Q: The target is an HPr family phosphocarrier protein from Desulfosarcina, and the binder is an antibody Fv with a heavy chain (HC) and a light chain (LC), each numbered straight along its own sequence.
Target sequence: MSTRTITLQIVNALGLHARPAAQLAQLAGRAKGGVWIARGAEKINAGSLLDILTLGCMQGETITLSADDTADLDILEQMAGLVRSGFGEP
Starting binder: VH: EVKLVESGGGLVKPGGSLKLSCAASGFFFDDQLLSWVRQTPEKRLEWVVSILGDLFTSYLDSVKGRFTVSRDNARNILYLQMTSLRSEDTAMYFCARRNVFLPRGVRPDLVWGAGTSVTVSS VL: DVLMTQTPLSLPVSLGDQASISCRSSQTLGPSKSNQLLDWFLQKPGQSPKLLIYKASNRASGVPDRFSGSGSGTDFTLKISRVEAEDLGVYYCFQLSETPFTFGGGTKLEIK

The predicted pose of the binder on its target:
Amino acid sequence: MSTRTITLQIVNALGLHARPAAQLAQLAGRAKGGVWIARGAEKINAGSLLDILTLGCMQGETITLSADDTADLDILEQMAGLVRSGFGEP
Amino acid sequence: EVKLVESGGGLVKPGGSLKLSCAASGFFFDDQLLSWVRQTPEKRLEWVVSILGDLFTSYLDSVKGRFTVSRDNARNILYLQMTSLRSEDTAMYFCARRNVFLPRGVRPDLVWGAGTSVTVSS
Amino acid sequence: DVLMTQTPLSLPVSLGDQASISCRSSQTLGPSKSNQLLDWFLQKPGQSPKLLIYKASNRASGVPDRFSGSGSGTDFTLKISRVEAEDLGVYYCFQLSETPFTFGGGTKLEIK
């Protein structure tokens, strides 16, 4: 297990639709190394808006955020903050 | 149900302009990848531009600065404003829609229109 | 840009034959992005292209099970287990993993 993982539950009603997906992709795109979102066995590049959307995460599902490079821990925490807050959505 | 109808094509001289329209019905534009794709006389398919809401817009390099995609969500119309047209822009222009938000059990639904012809010729 | 190379350019068959079409990308579409955002289309004469396969291996709605897609990374294959007359036309692969999105050059499936 990477020491650079954070496991979270999706809390907003619409899940990782276009706006939340774009927020995550923008943060992950600033990373030095690989930043990933996993749901079960499916793992995708968090810097890719289309990858996040095609993953299709809905409210109540569990995701795992991870980063390959320790320089990206602050990005990982900012992404976790967005998920915990429900992206400002009900 | 989902229908896309392109219009606005025609014959134009090099350096000219055209504005293509794509009237859409049967879906909301949210979370939909909307695209203009062209097929050249040689039958090659070229992706021209895609738009996803106000969050993502990406153009083929050769059309950047000359083509502008826009949308009118109230009327469900996608536009392609073309300027500085060149002979290599001659093609059938298709509007296409693909859903990209795929929760479990949801398959992509891809619809193309029948196309509108653009000829750039002296 | 990701170059998509399709082979063969022309594939003559007899009805009932198996057909196999290859698509190779100039860079990996695979595990570093973890989605194989690669589609296969069929364009019949006088028609718009129609989706056959999405995410490299998933059949679109209404597509017969004689069509199958496989591959990952840089090498992708579309197979038709028993070609029927309605399968004739031009097949394209298309990647939407990285902009600019790109099509393969097409493979014409025709009666020999």
């Amino acid at each position: 297990m990477s020491t650079r993982t954070i496991t979270l539950q999706i809390v907003n009603a619409l899940g990782l639709h276009a706006r939340p997906a774009a927020q995550l992709a923008q943060l992950a795109g600033r990373a030095k190394g690989g930043v990933w979102i996993a749901r079960g066995a499916e793992k995708i590049n968090a810097g890719s808006l289309l990858d996040i959307l095609t993953l299709g995460c809905m409210q109540g599902e569990t995701i795992t955020l991870s980063a390959d490079d320790t320089a990206d821990l602050d990005i990982l925490e900012q992404m976790a903050g967005l998920v915990r807050s429900g992206f400002g959505e009900p | 149900e989902v229908k896309l109808v392109e219009s606005g094509g025609g014959l134009v001289k090099p350096g000219g302009s055209l504005k293509l329209s794509c009237a859409a019905s049967g879906f909301f534009f949210d979370d939909q990848l909307l695209s203009w794709v062209r097929q050249t006389p040689e039958k090659r398919l070229e992706w021209v531009v895609s738009i996803l809401g106000d969050l993502f817009t990406s153009y083929l390099d050769s059309v950047k600065g000359r083509f502008t995609v826009s949308r009118d969500n109230a009327r469900n119309i996608l536009y392609l404003q073309m300027t500085s047209l060149r002979s290599e822009d001659t093609a059938m222009y298709f509007c296409a829609r693909r859903n990209v938000f795929l929760p479990r059990g949801v398959r992509p639904d891809l619809v193309w229109g029948a196309g509108t012809s653009v000829t750039v010729s002296s | 840009d990701v170059l998509m190379t399709q082979t063969p350019l022309s594939l003559p068959v007899s009805l009932g034959d198996q057909a196999s079409i290859s698509c190779r990308s100039s860079q990996t579409l695979g595990p570093s992005k973890s989605n194989q955002l690669l589609d296969w289309f069929l364009q019949k004469p006088g028609q718009s292209p129609k989706l056959l396969i999405y995410k490299a291996s998933n059949r679109a709605s209404g597509v017969p099970d004689r069509f199958s897609g496989s591959g990952s990374g840089t090498d992708f294959t579309l197979k038709i287990s028993r070609v029927e007359a309605e399968d004739l036309g031009v097949y394209y692969c298309f990647q939407l993993s990285e902009t600019p999105f790109t099509f393969g050059g097409g493979t014409k499936l025709e009666i020999k």
Every structure here, and every verdict on binding, comes from a structure prediction model's own judgement of the interface, not from a measurement. The first variant makes two changes to the starting design: HC D31→Q in CDR-H1 and HC R104→K in CDR-H3. What happens?

A: The modelled interface holds level, so the starting design stays the working design. At HC 31, both D and Q only graze the target, near A18. At HC 104, R forms a salt bridge with the target's E61 but also sits near the like-charged R39. K104 has neither contact and just brushes G56. Losing an attraction and a repulsion together may roughly cancel out.

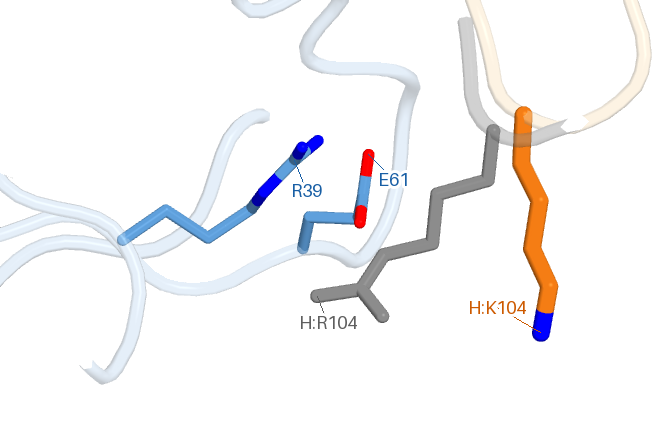
Close-up of HC R104→K with the target's R39 and E61; the old side chain is gray, the new one orange and the target's residues blue. Each close-up shows one of several predicted models, with close polar atoms joined by dashes; the text follows the consensus of the predictions, so the two can differ.

Q: The working design still has D at HC 31. What does HC D31→Y do alone?

A: The modelled interface is again essentially unchanged, and the change is not kept. Y31 does reach more of the target than D did: it packs against A18 and hydrogen-bonds to R19. Elsewhere, LC S32 gains a hydrogen bond to the backbone of K43, while LC N35 loses its bond to T54. The gains at HC 31 may be offset by that loss on the light chain.

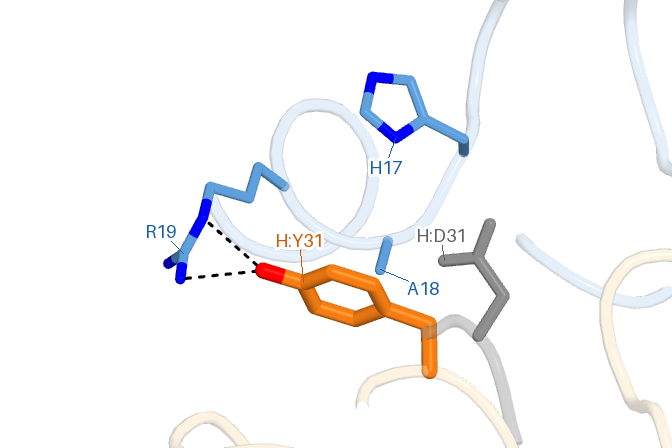
Close-up of HC D31→Y with the target's H17, A18 and R19.

Q: Now the light chain: LC L37→F, in CDR-L1, as a single change.

A: The modelled interface deteriorates, so L37 stays. In the working design, L37 lies against the target's L50 and T54. F37 keeps T54 but trades L50 for D51, and nearby LC N35 again loses its hydrogen bond to T54. The likely reason is size: the bulkier ring seems to fit less well against L50.

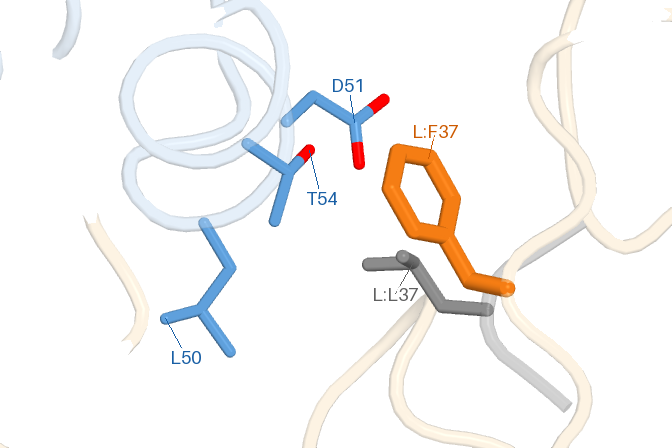
Close-up of LC L37→F with the target's L50, D51 and T54.

Q: Next come four changes at once: HC D31→L, HC L52→F in CDR-H2, HC F101→S in CDR-H3 and LC K55→H in CDR-L2.

A: The modelled interface deteriorates severely, and none of the four is carried forward. The model no longer places this binder reliably, so there are no new contacts to read. Before the changes, HC F101 is surrounded by the target's L16, H17, L53, G56 and M58, HC L52 packs on L49, and the other two positions only graze the target. Swapping a large greasy ring for a small polar S at 101 is a plausible cause, but the variant cannot separate it from the other three.

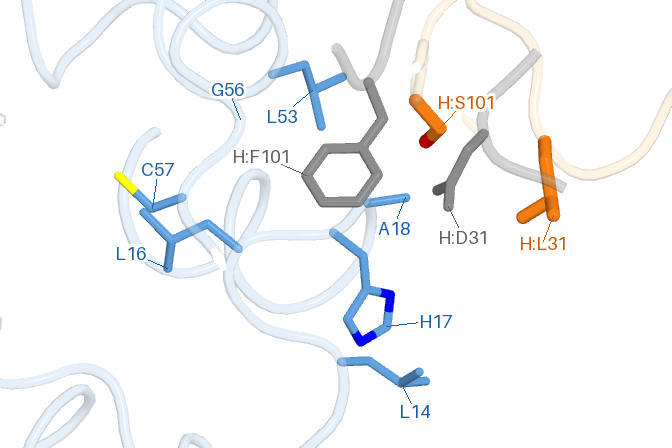
Close-up of HC F101→S and HC D31→L with the target's L14, L16, H17, A18, L53, G56 and C57.

Q: Take the working design and make HC D31→N together with HC T57→I, the latter in CDR-H2.

A: The modelled interface improves, and both changes join the working design. The contacts do not say why. N31 grazes A18 much as D31 did, and residue 57 has no steady contact with the target either way. The D→N change removes a negative charge while keeping a similar shape, but the two changes arrive together, so neither can claim the credit.

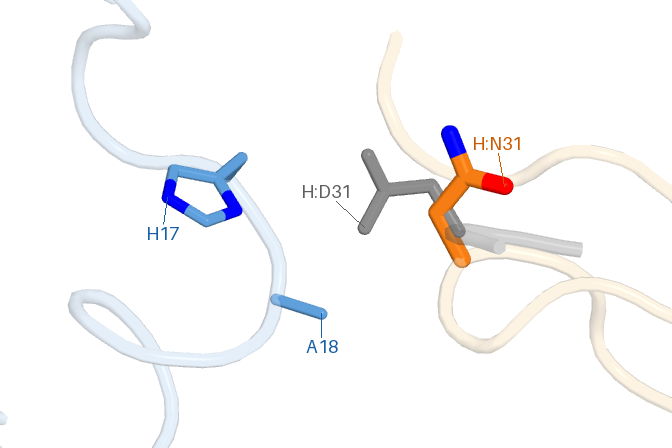
Close-up of HC D31→N with the target's H17 and A18.

Q: From that new working design, what about HC R107→K, further along CDR-H3?

A: The modelled interface deteriorates, so R107 stays. Neither side chain steadily touches the target, and the charge is the same. HC R104 even picks up a salt bridge with the target's E61 in this variant. The cause is therefore not visible in the contacts; it may lie in how R107 supports its own loop.

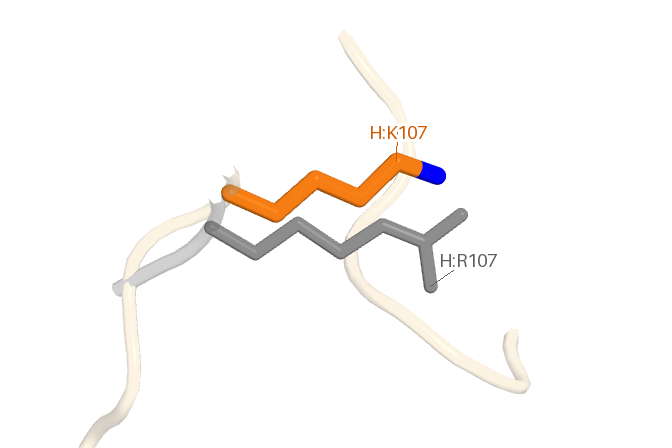
Close-up of HC R107→K, with no target residue close enough to be drawn.

Q: Another group of four: HC L52→I, HC V100→T in CDR-H3, LC K55→P, and LC L96→P in CDR-L3.

A: The modelled interface deteriorates severely, and all four are dropped. The whole binder shifts on the target. V100 had packed on the target's L50 and L53 and shared a backbone-to-backbone hydrogen bond with T54; T100 keeps only L53. P55 loses the bond that K55 makes to the backbone of T54, as proline has no side-chain group to form one. I52 moves from L49 to A18, while P96 still packs on L50. HC F101 also loses L16 and H17. HC R98 and R104 find some new contacts, but they do not rescue the variant, and the blame cannot be divided.

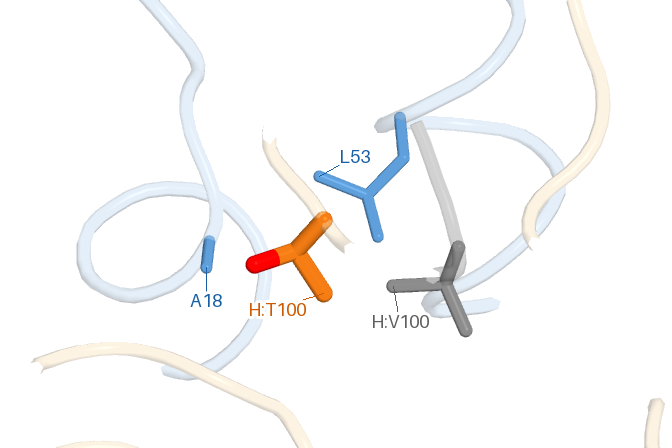
Close-up of HC V100→T with the target's A18 and L53, the old binder laid onto the new pose.

Q: Then a single change near the end of CDR-H3: HC D109→I.

A: The modelled interface improves, and I109 enters the working design. Because this change stands alone, the gain belongs to it. Yet neither D nor I steadily touches the target, so the benefit must be indirect. Replacing a charged side chain with a greasy one may suit the antibody's own interior better, though the contacts cannot confirm that.

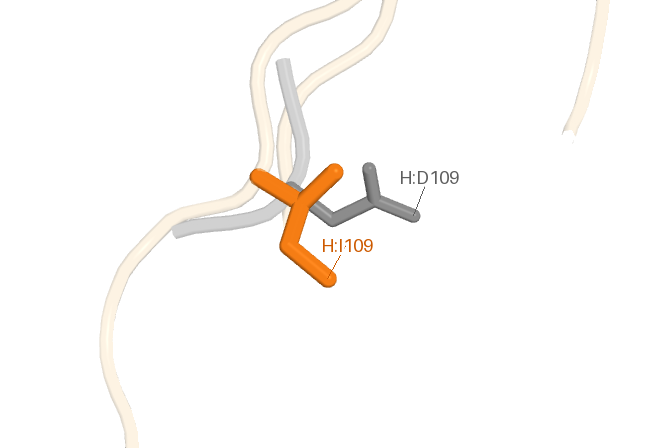
Close-up of HC D109→I, with no target residue close enough to be drawn.

Q: LC L37→F returns, now paired with HC N31→K.

A: The modelled interface deteriorates, and the working design keeps N31 and L37. F37 packs on the target's I44, D51 and T54 but gives up L50, as it did when tried alone. K31 loses even the light touch on A18. On the light chain, S34 no longer packs on E42, and N35 and K55 lose their hydrogen bonds to T54. HC L33 and F56 now pack on L50, without making up the difference. F37 looks like a poor fit here too, though K31 may share the blame.

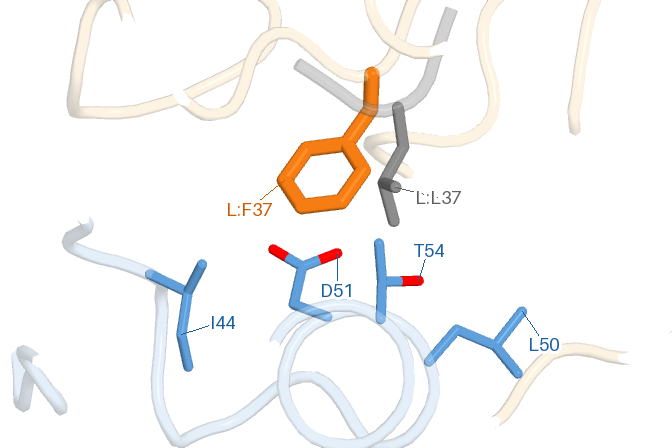
Close-up of LC L37→F with the target's I44, L50, D51 and T54.

Q: What does HC V106→T do, again in CDR-H3?

A: The modelled interface deteriorates, so V106 remains. The residue has no steady contact with the target before or after, and HC L33 actually gains packing on L50. T is close to V in shape but more polar, which may disturb the loop from within; the contacts themselves offer no explanation.

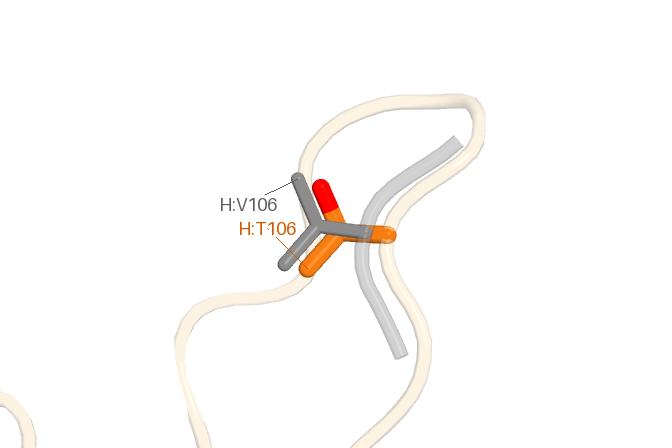
Close-up of HC V106→T, with no target residue close enough to be drawn.

Q: Back to LC 37, this time with a small polar residue: L37→S.

A: The modelled interface stays about where it was, and L37 is retained. S37 gives up the packing on L50 and T54 but forms a hydrogen bond to the target's D51, which may compensate. LC N35 loses its bond to T54 here as well, so that loss alone does not doom a variant.

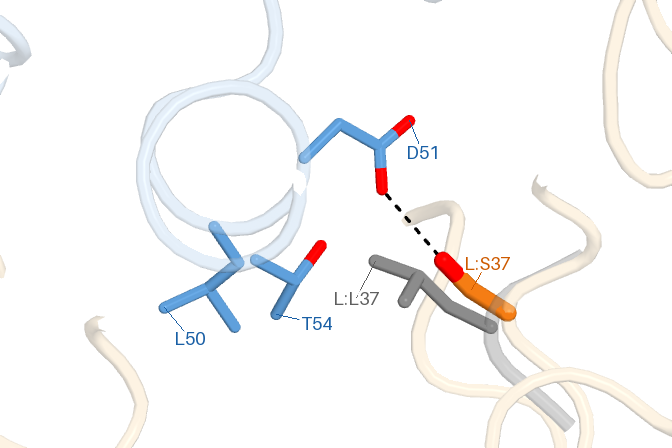
Close-up of LC L37→S with the target's L50, D51 and T54.

Q: Four changes once more: HC L33→E in CDR-H1, HC L55→I in CDR-H2, and LC P31→D and S34→G in CDR-L1.

A: The modelled interface deteriorates severely, and the model again loses any reliable placement. All four are rejected. In the working design, HC L33 touches the target's L50 lightly, HC L55 packs on A18 and A22, LC P31 packs on W36, K43 and I44, and LC S34 packs on E42 and bonds to the backbone of K43. Putting a charged E beside greasy L50 is one likely fault, but it cannot be isolated.

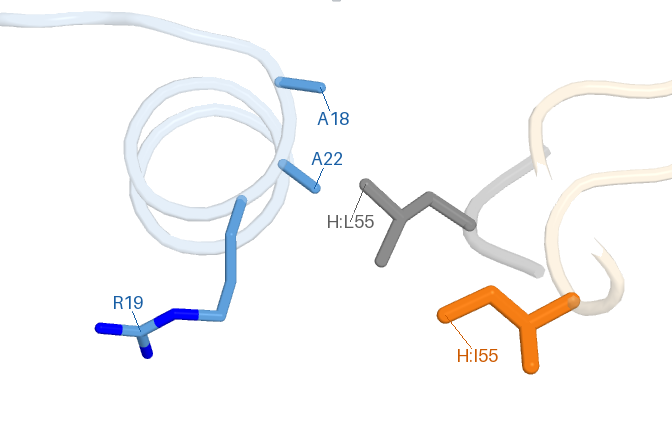
Close-up of HC L55→I with the target's A18, R19 and A22, the variant laid onto the earlier design's pose.

Q: HC 55 changes again, to F, alongside HC Q32→H, HC L110→V and LC E98→Q.

A: The modelled interface improves, and all four changes are carried forward. Only HC 55 steadily touches the target: F55 still packs on A18 and A22 and now reaches R19 as well. Its larger surface may help, but the other three changes came with it, so its share is unproven.

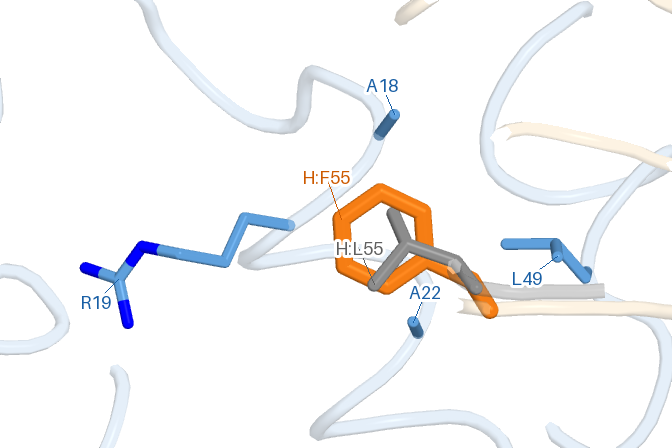
Close-up of HC L55→F with the target's A18, R19, A22 and L49.

Q: Two CDR-H3 changes next: HC F101→Y and HC P103→I.

A: The modelled interface deteriorates severely, and F101 and P103 stay. Y101 barely meets L53, where F101 packs on L16, H17, L53, G56 and M58. I103 loses P103's contact with M58. The hydroxyl on Y may be unwelcome in so greasy a site, although the pair cannot be separated.

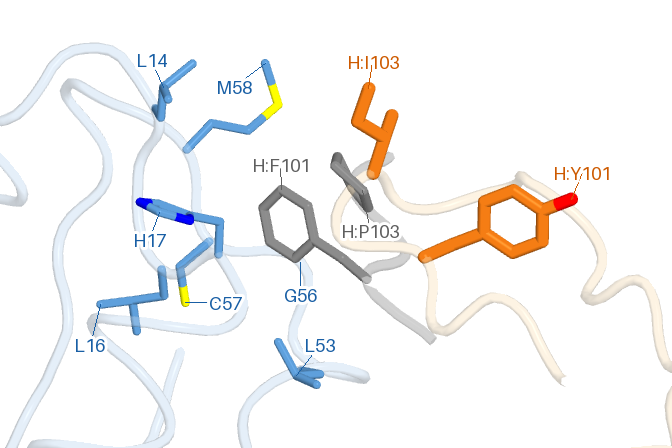
Close-up of HC F101→Y and HC P103→I with the target's L14, L16, H17, L53, G56, C57 and M58.

Q: And HC P103→E alone?

A: The modelled interface deteriorates severely, this time from one change. E103 still packs on M58, but the neighbouring backbone bonds, from HC V100 to T54 and from HC L102 to L53, both disappear. A charged side chain probably suits greasy M58 less well than proline does. P103 stays.

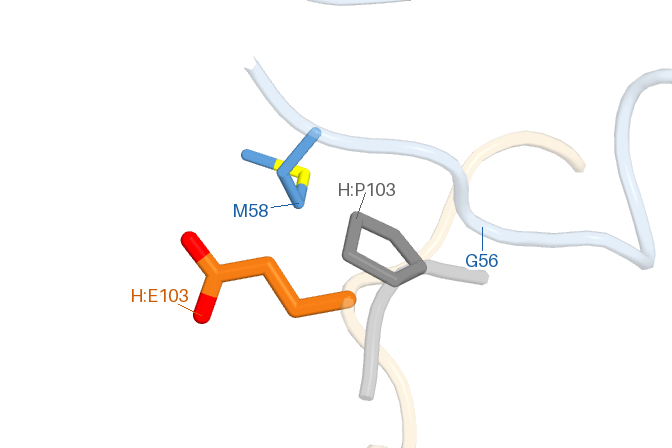
Close-up of HC P103→E with the target's G56 and M58.

Q: What of HC I57→L, HC F101→D, LC P31→Y and LC S34→A together?

A: The modelled interface deteriorates severely, and the working design stands. D101 keeps H17 and L53 and bonds to the backbone of A18, but loses L16, G56 and M58. The backbone bonds from HC V100 and L102 vanish too. Y31 keeps W36 but not I44, and A34 cannot make S34's hydrogen bond to E42. A charged D in place of a greasy ring is the likeliest culprit, though not an isolated one.

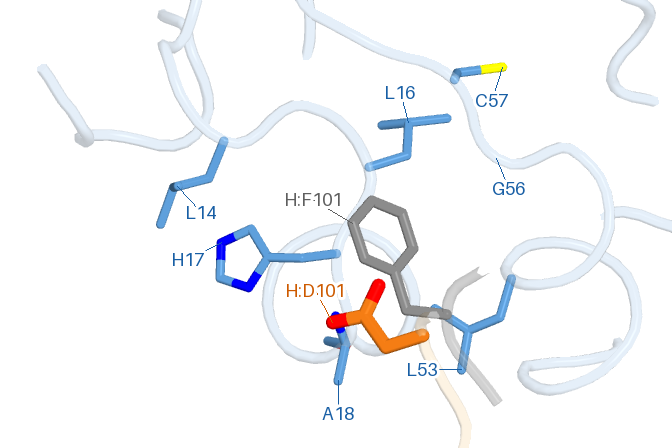
Close-up of HC F101→D with the target's L14, L16, H17, A18, L53, G56 and C57.

Q: Which design is the overall best?

A: It is the working design after the HC L55→F group. It differs from the start by HC D31→N, Q32→H, L55→F, T57→I, D109→I and L110→V, and by LC E98→Q. Its modelled interface improves greatly on the starting one.
Final binder: VH: EVKLVESGGGLVKPGGSLKLSCAASGFFFDNHLLSWVRQTPEKRLEWVVSILGDFFISYLDSVKGRFTVSRDNARNILYLQMTSLRSEDTAMYFCARRNVFLPRGVRPIVVWGAGTSVTVSS VL: DVLMTQTPLSLPVSLGDQASISCRSSQTLGPSKSNQLLDWFLQKPGQSPKLLIYKASNRASGVPDRFSGSGSGTDFTLKISRVEAEDLGVYYCFQLSQTPFTFGGGTKLEIK

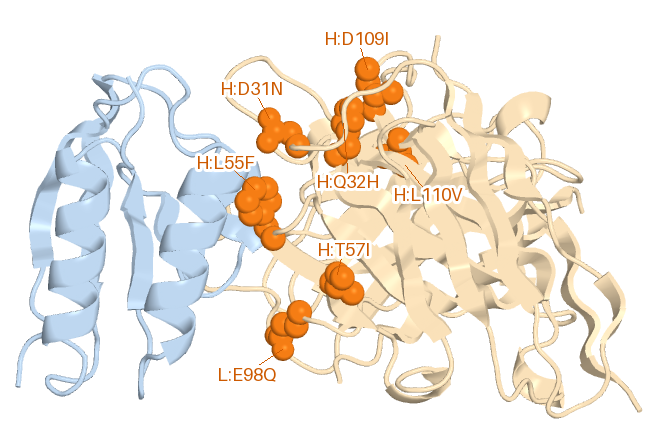
The whole final complex, with the target pale blue, the binder pale orange and the side chains that differ from the start shown as orange spheres.

Q: What, then, does this target want from a binder?

A: The predictions favor a greasy CDR-H3 tip. At HC 101 they favor F, filling the site formed by L16, H17, L53, G56 and M58; S, Y and D all appear in badly weakened variants, though always with other changes. HC P103 is best left alone: E fails by itself, and I fails in company. The backbone bonds from HC V100 and L102 to T54 and L53 also seem worth protecting.

Around A18 and A22, HC 55 favors a large greasy side chain, with F promising but unproven. HC 31 is more forgiving: Y costs nothing, and N belongs to an improved pair. On the light chain, position 37 accepts L or S against the helix around L50 and T54, but not F. P31 beside W36 and I44, S34 beside E42, and K55 beside T54 are sensible to keep, though their replacements were only tried in groups.

Finally, residues that never touch the target still matter. R107→K and V106→T each weaken the modelled interface, while D109→I strengthens it, so the shape of CDR-H3 deserves as much care as its contacts.